Q: The target is tRNA threonylcarbamoyladenosine biosynthesis protein TsaE.

Target sequence: MNAARQRDVVVVPTAERMRDFGARLGALLRPGDLLVLSGPLGAGKTVLTQGIAAGLGVRETVTSPTFVLARIYPDGRIPLVHVDAYRLGGVTEVDDLDLDADAETSVTVVEWGAGLVEGLAQDHLEIMLTRPTADEAGETRTVRLVATGPNWARRLRELAEG

Starting minibinder: SEEELREAFEEFKRYIKREIDSIDGFKAELKRKGLTVEVKVRKYPKGSDEPVSVSDMKLLVKDLPKYRDEFLEYLLEEIRKVR

Predicted structure:
């Protein structure tokens, strides 16, 4: 029932390893890539984004203060647009962020973006983080990767095997 | 309402620009699109032809009255990091 899809799943035991996974992903990113991060509060979305930023060479620490919807980090290999869509109510508010203006020249990472941002790019990578159900305090996370479009096949193999 | 959103934006813009543009070598630029506002802060270093981006962020217009002071403090901290 599920053997072929388990190669899309990575078990990440610590926050440090989540950051490392993010850095590996960041090193593979290209201009125009859209990453959509989902998972419950505390699942590690911002930690993963910090890793991605490090892999792009962004020197600033990525933060997600409640009142900031989007921030642009221009100093890495590719500019990073970090979006936190937690407080957005729908696609109209996403349109008002004007994210498509720089989409082809940047990497866009959207936390809480499932169902809101997929229309920004034909190709995107969904990253689904889950916490252990038996122990809510555990650090282990499961990372599931789902690509839409043709540009991720090889890159997904590299991420899953490493 | 649209009038309330416009008033919130214009009051916020005046406040932020007054506080940030008074700092030697720094300028704030604010632009509204519908329900969102973009806030850019740039440093203009002596001896350089190009400004340096300090921050480029987007917020909800409805949040501007509630988070005005907290956001200003956030911007001031970013400025302190780059002087």
């Amino acid at each position: 029932m599920n053997a072929a899809r388990q190669r899309d799943v990575v078990v990440v035991p610590t926050a440090e390893r989540m950051r490392d996974f993010g850095a590996r992903l960041g090193a593979l990113l290209r201009p125009g890539d859209l990453l959509v991060l989902s998972g419950p509060l505390g699942a590690g979305k911002t930690v993963l984004t910090q890793g991605i930023a490090a892999g792009l060479g962004v020197r600033e620490t990525v933060t997600s203060p409640t009142f900031v919807l989007a921030r642009i980090y221009p100093d890495g290999r590719i500019p990073l647009v970090h979006v936190d869509a937690y407080r957005l109510g729908g696609v109209t508010e996403v349109d008002d962020l004007d994210l498509d203006a720089d989409a082809e020249t940047s990497v866009t990472v959207v936390e809480w973006g499932a169902g809101l941002v997929e229309g920004l790019a034909q190709d995107h990578l969904e990253i689904m983080l889950t916490r252990p159900t038996a122990d809510e305090a555990g650090e282990t996370r499961t990372v599931r990767l789902v690509a839409t479009g043709p540009n991720w096949a090889r890159r997904l193999r590299e991420l899953a095997e490493g | 309402s649209e009038e309330e959103l416009r008033e919130a934006f214009e009051e916020f813009k005046r406040y932020i620009k007054r506080e940030i543009d008074s700092i030697d070598g720094f300028k704030a630029e604010l632009k509204r699109k519908g329900l969102t506002v973009e806030v850019k802060v740039r440093k203009y270093p002596k001896g350089s032809d190009e400004p340096v981006s300090v921050s480029d962020m987007k917020l909800l217009v409805k949040d501007l009255p509630k988070y005005r002071d907290e956001f200003l403090e956030y911007l001031l901290e970013e400025i302190r990091k780059v002087r």

A: All structures and binding effects here are computed estimates, with no experimental test behind them.

Q: What do the binder replacements V54→D, D56→W, L60→V and D63→Y do together?

A: They give a far poorer predicted binder. In the parent, D56 pairs its backbone with target I72, L60 rests against target L69, and D63 forms a salt bridge with target R87, while V54 hardly reaches the target. The mutant cannot be placed reliably, so no single replacement can be blamed.

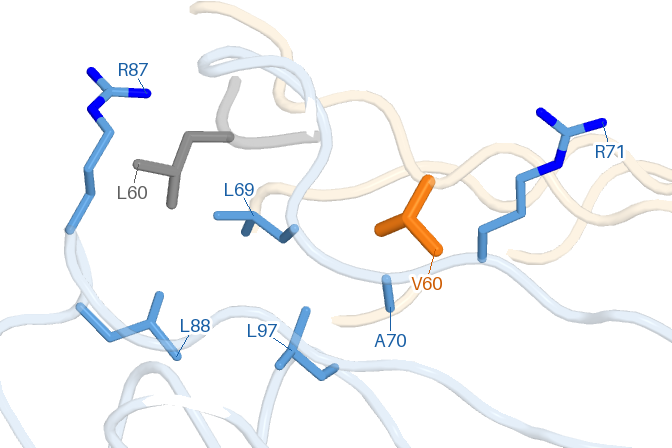
L60→V laid onto the parent's pose, with the old side chain gray, the new one orange, and target residues, including L69 and L88, blue. Only one of the repeated predictions is pictured each time, with dashes for its possible hydrogen bonds; the description keeps to bonds found in a majority of the models.

Q: What about D56→G alone?

A: This mutant is a far poorer predicted binder. The backbone hydrogen bond to target I72 survives, but the packing there goes, as does binder M57's contact with target R71. Glycine's flexibility may loosen the strand that pairs with the target.

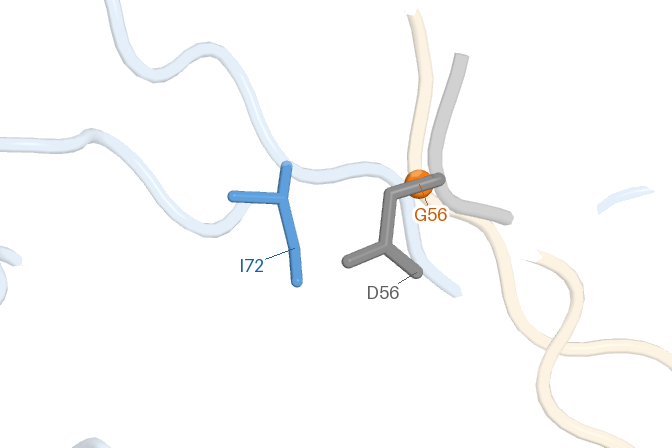
D56→G beside target I72.

Q: How does K33→M fare?

A: It is a comparable predicted binder, and the parent stays. Lysine lies against target D96 and D98, forming a salt bridge with the latter, whereas methionine only grazes D96. That bridge appears dispensable.

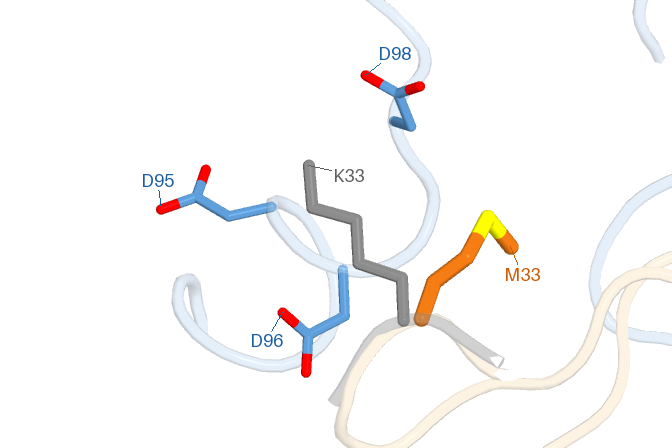
K33→M near target D95, D96 and D98.

Q: And L35→D, M57→I, K58→D and D63→I?

A: The result is a much poorer predicted binder, with no dependable placement on the target. The parent's L35 and K58 hydrogen-bond to the backbones of target D96 and L97, so aspartates here may be repelled by that acidic stretch. The mutant also alters M57, which touches target V68 and R71, and removes the charge that pairs with target R87, leaving the cause unresolved.

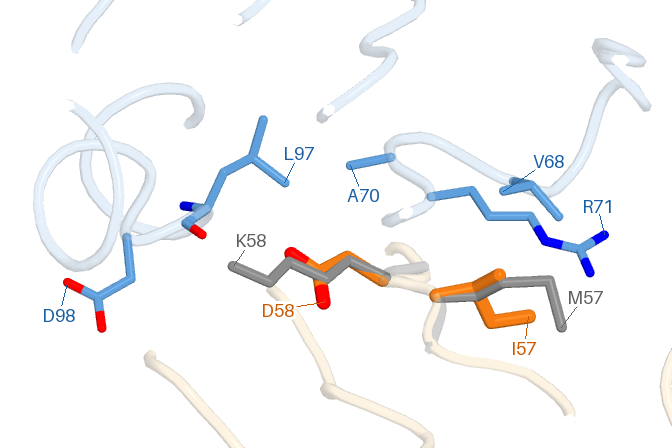
K58→D and M57→I laid onto the parent's pose, near target V68, A70, R71, L97 and D98.

Q: What happens with T36→Q and Y74→Q?

A: They make a poorer predicted binder. The binder's Y74 hydrogen-bonds to target T63 and R71 and lies against P65 and F67; glutamine retains only the F67 contact. Binder Q36 still bonds to the backbone of target D96, but neighboring L35 loses its hold on target E93 and D96. Either replacement could be responsible.

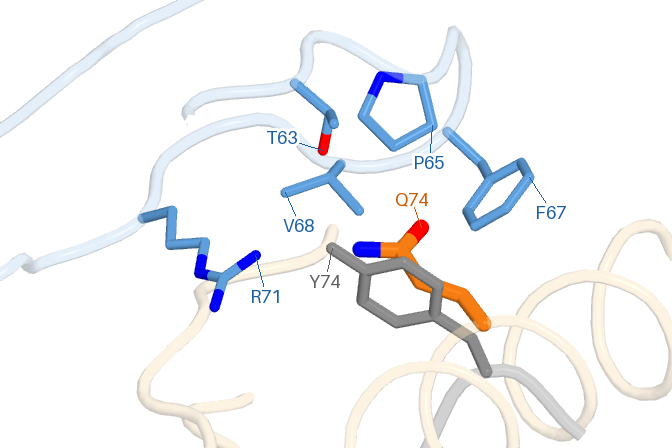
Y74→Q among target T63, P65, F67 and R71.

Q: What does reversing a charge with E78→R do?

A: It yields a poorer predicted binder. Glutamate forms a salt bridge with target R71 while sitting near the like-charged target E60. Arginine swaps those relationships, pairing with E60 and facing R71's positive charge. In this parent, the R71 pairing may be worth more.

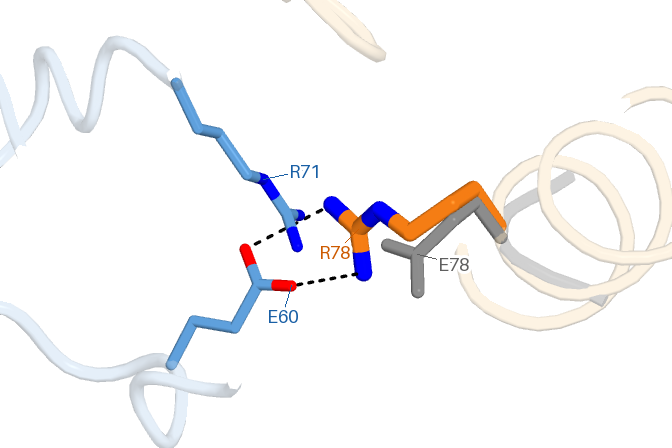
E78→R with target E60 and R71.

Q: How about L35→V with V54→E?

A: This is a better predicted binder, and it becomes the parent. In the binder's loop, V35 keeps the contact with target E93 and the backbone bond to target D96, and adds packing against D96. Binder E54 has no lasting target contact, while M57 loses its contact with target V68 and Y74 trades its bond to target T63 for packing on V68. A snugger loop may help, but the replacements' effects cannot be separated.

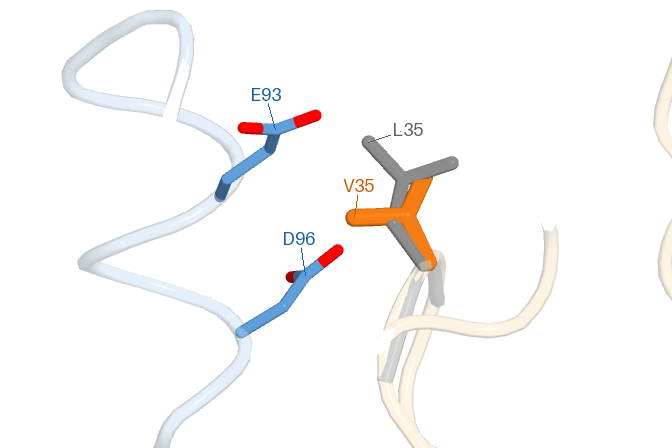
L35→V beside target E93 and D96.

Q: What does K33→Y do to this parent?

A: The mutant is a poorer predicted binder. Tyrosine gives up the salt bridge to target D98 and only brushes target D96. Methionine loses the same bridge without penalty in the earlier parent, so the bulky ring may be the difficulty, though the contacts do not show it.

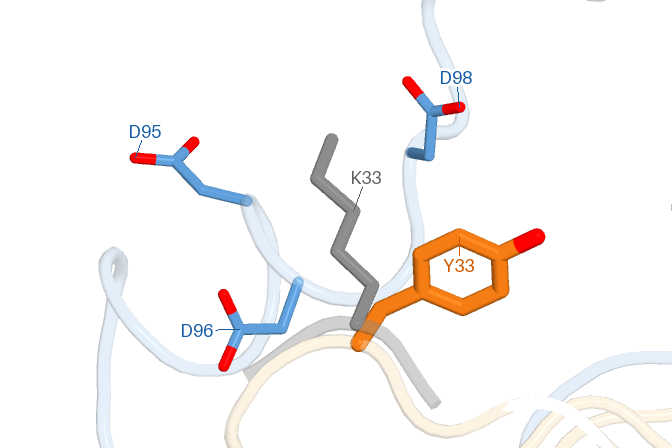
K33→Y near target D95, D96 and D98.

Q: And V35→A combined with E78→R?

A: As a predicted binder it is about level with the parent, which stays. Alanine keeps the backbone bond to target D96 but sheds valine's packing, and arginine again pairs with target E60 instead of R71. The contacts do not explain why E78→R is tolerated here yet costly alone.

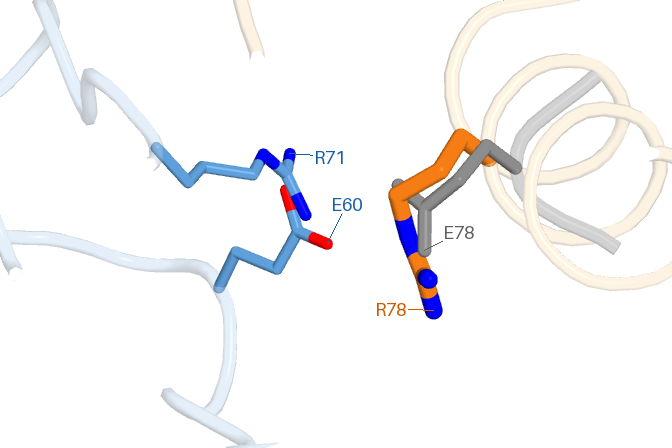
E78→R in the double mutant, with target E60 and R71.

Q: What comes of L60→K and Y67→L?

A: A far poorer predicted binder. Binder K60 gains a salt bridge with target E93 and a hydrogen bond to the backbone of target R87, but loses leucine's contact with target L88. Binder L67 still touches target F67. Placing a charge beside the target's greasy L69 may be costly, as may removing the ring at binder position 67.

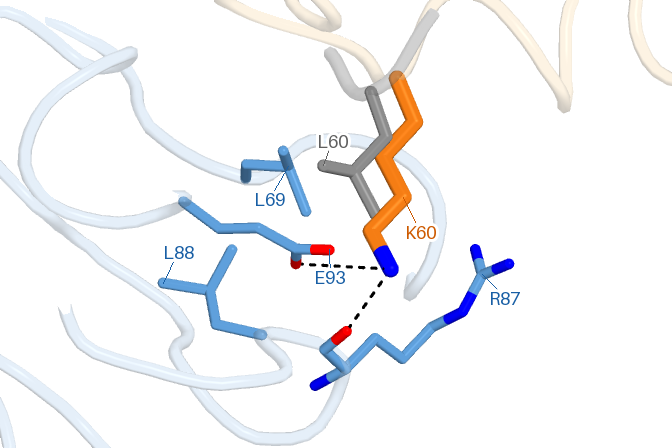
L60→K among target L69, R87, L88 and E93.

Q: How do K58→D, L60→V, Y67→W and E70→Q fare together?

A: They produce a much poorer predicted binder whose position on the target is uncertain. In the parent, K58 pairs with the target strand at L69 and A70, L60 touches target L69 and L88, and Y67 and E70 meet target F67. Disturbing both strand and helix contacts may be too much, but no culprit is isolated.

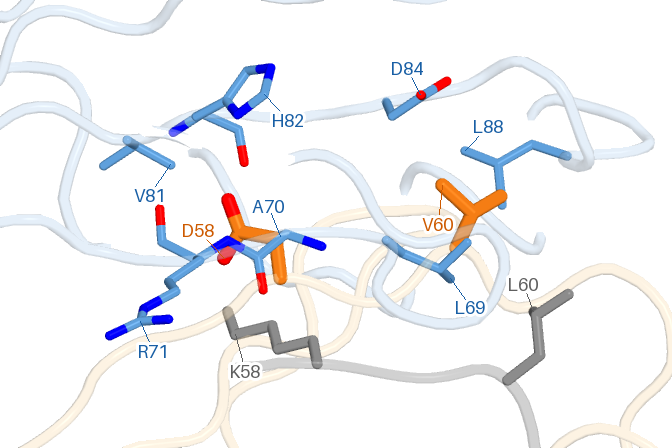
K58→D and L60→V laid onto the parent's pose, near target L69, A70, R71 and L88.

Q: What about M57→E?

A: It is a far poorer predicted binder. Glutamate keeps methionine's contact with target R71, adds a salt bridge to it and touches target V68, so the contacts alone do not explain the drop. Perhaps stripping water from the carboxylate costs more than the bridge repays.

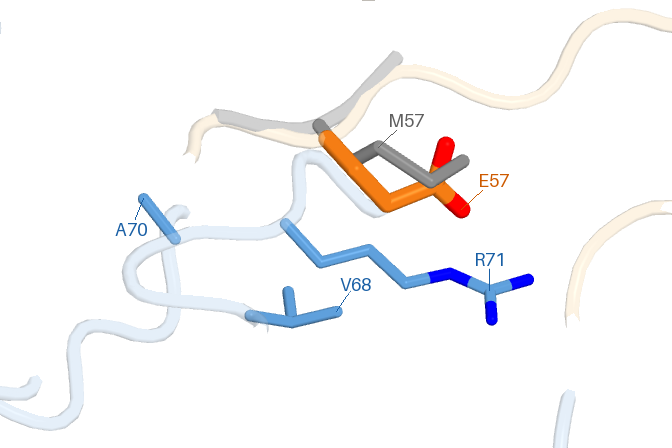
M57→E beside target V68, A70 and R71.

Q: And G34→S with D56→A?

A: The mutant is a similar predicted binder, and neither replacement is kept. Binder S34 and T36 gain hydrogen bonds to target D96, though T36 loses its contact with target L97. Like glycine, A56 keeps only the backbone bond to target I72. Aspartate therefore seems inessential, although serine could be masking a cost.

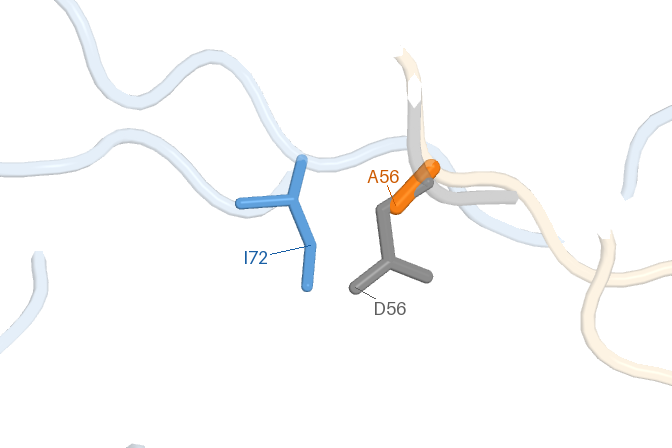
D56→A beside target I72.

Q: What does T36→V do?

A: It makes a better predicted binder and is carried forward. Valine replaces threonine's hydroxyl with a methyl, giving up a hydrogen bond to the backbone of target D96 while still nestling against target D96 and L97. A nonpolar, strand-favoring side chain probably suits this spot beside a leucine.

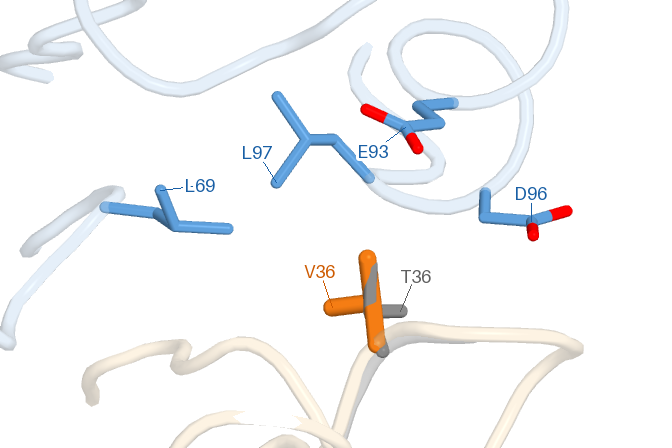
T36→V near target L69, E93, D96 and L97.

Q: How about K62→P and Y67→G?

A: Together they give a poorer predicted binder. Glycine loses most of tyrosine's contact with target F67, and proline loses lysine's faint contact with target R87. Both can also disturb a helix, so the binder's fold may share the blame.

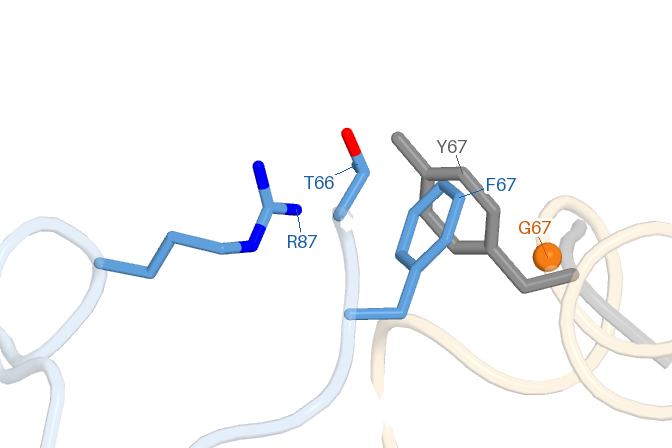
Y67→G near target T66, F67 and R87.

Q: What happens with S53→L?

A: It is neither a better nor a poorer predicted binder, so the parent stays. Neither side chain makes steady contact with the target, which probably explains the indifference despite small contact gains elsewhere.

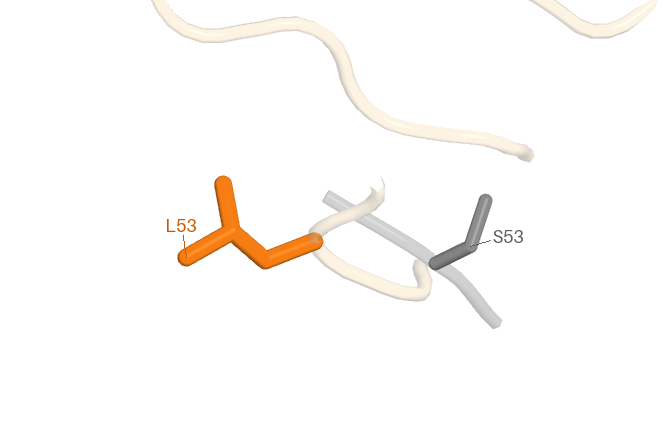
S53→L, with no target residue close enough to draw.

Q: And K58→R, L59→M, L60→F and K62→R?

A: This mutant is a better predicted binder and becomes the parent. Binder R58 keeps lysine's contacts and adds a salt bridge to target D102. Binder F60 extends beyond target L69 to R87, L88 and E93, while M59 stays against target F67. Binder R62 pairs with target E93, although it lies near the positive target R87. Broader packing and new charge pairs plausibly help, but no replacement can be credited alone.

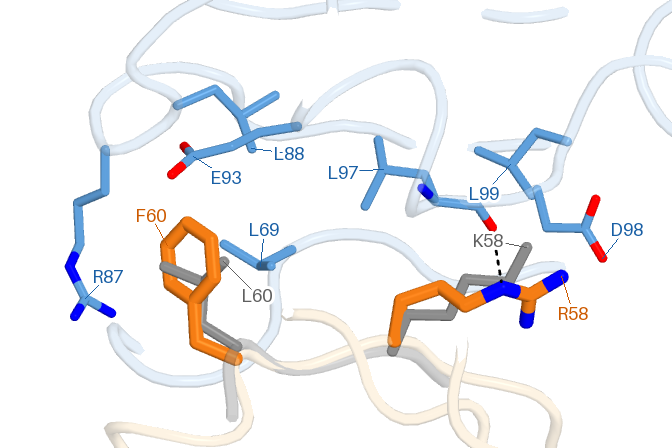
K58→R and L60→F among target L69, R87, L88, E93 and L97.

Q: Which design is best overall?

A: This latest parent, a far better predicted binder than the start. It carries L35→V, T36→V, V54→E, K58→R, L59→M, L60→F and K62→R.

Final sequence: SEEELREAFEEFKRYIKREIDSIDGFKAELKRKGVVVEVKVRKYPKGSDEPVSESDMRMFVRDLPKYRDEFLEYLLEEIRKVR

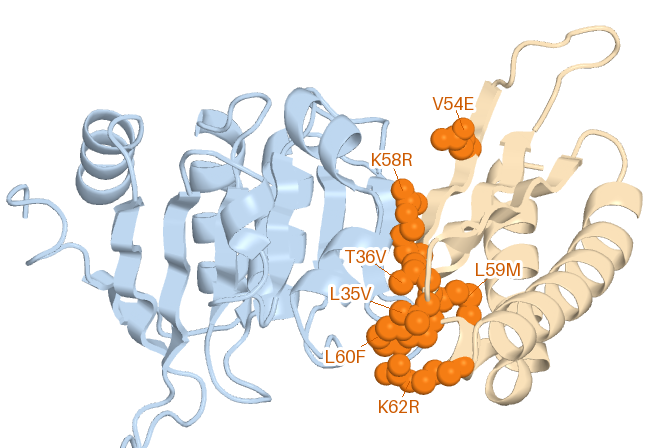
The final complex, with the target pale blue, the binder pale orange and side chains that differ from the start as orange spheres.

Q: What does this target want from a binder?

A: The predictions favor a strand whose positions 56 and 58 pair with the backbone of target I72, L69 and A70. Along it, the best design places methionine at 57 and 59 and phenylalanine at 60, while its helix surrounds target F67 with the aromatic Y67, F71 and Y74.

Beside the target's acidic stretch, the predictions favor valine at binder position 36. Valine at 35 and arginines at 58 and 62 also appear suitable, though their support comes only from combined replacements. Binder D63 and E78 complement target R87 and R71.

They disfavor glycine at binder position 56, glutamate at 57 and tyrosine at 33. Less certainly, they argue against aspartate at 58, lysine or valine at 60, and losing the rings at 67 and 74. An added salt bridge does not by itself make a better predicted binder.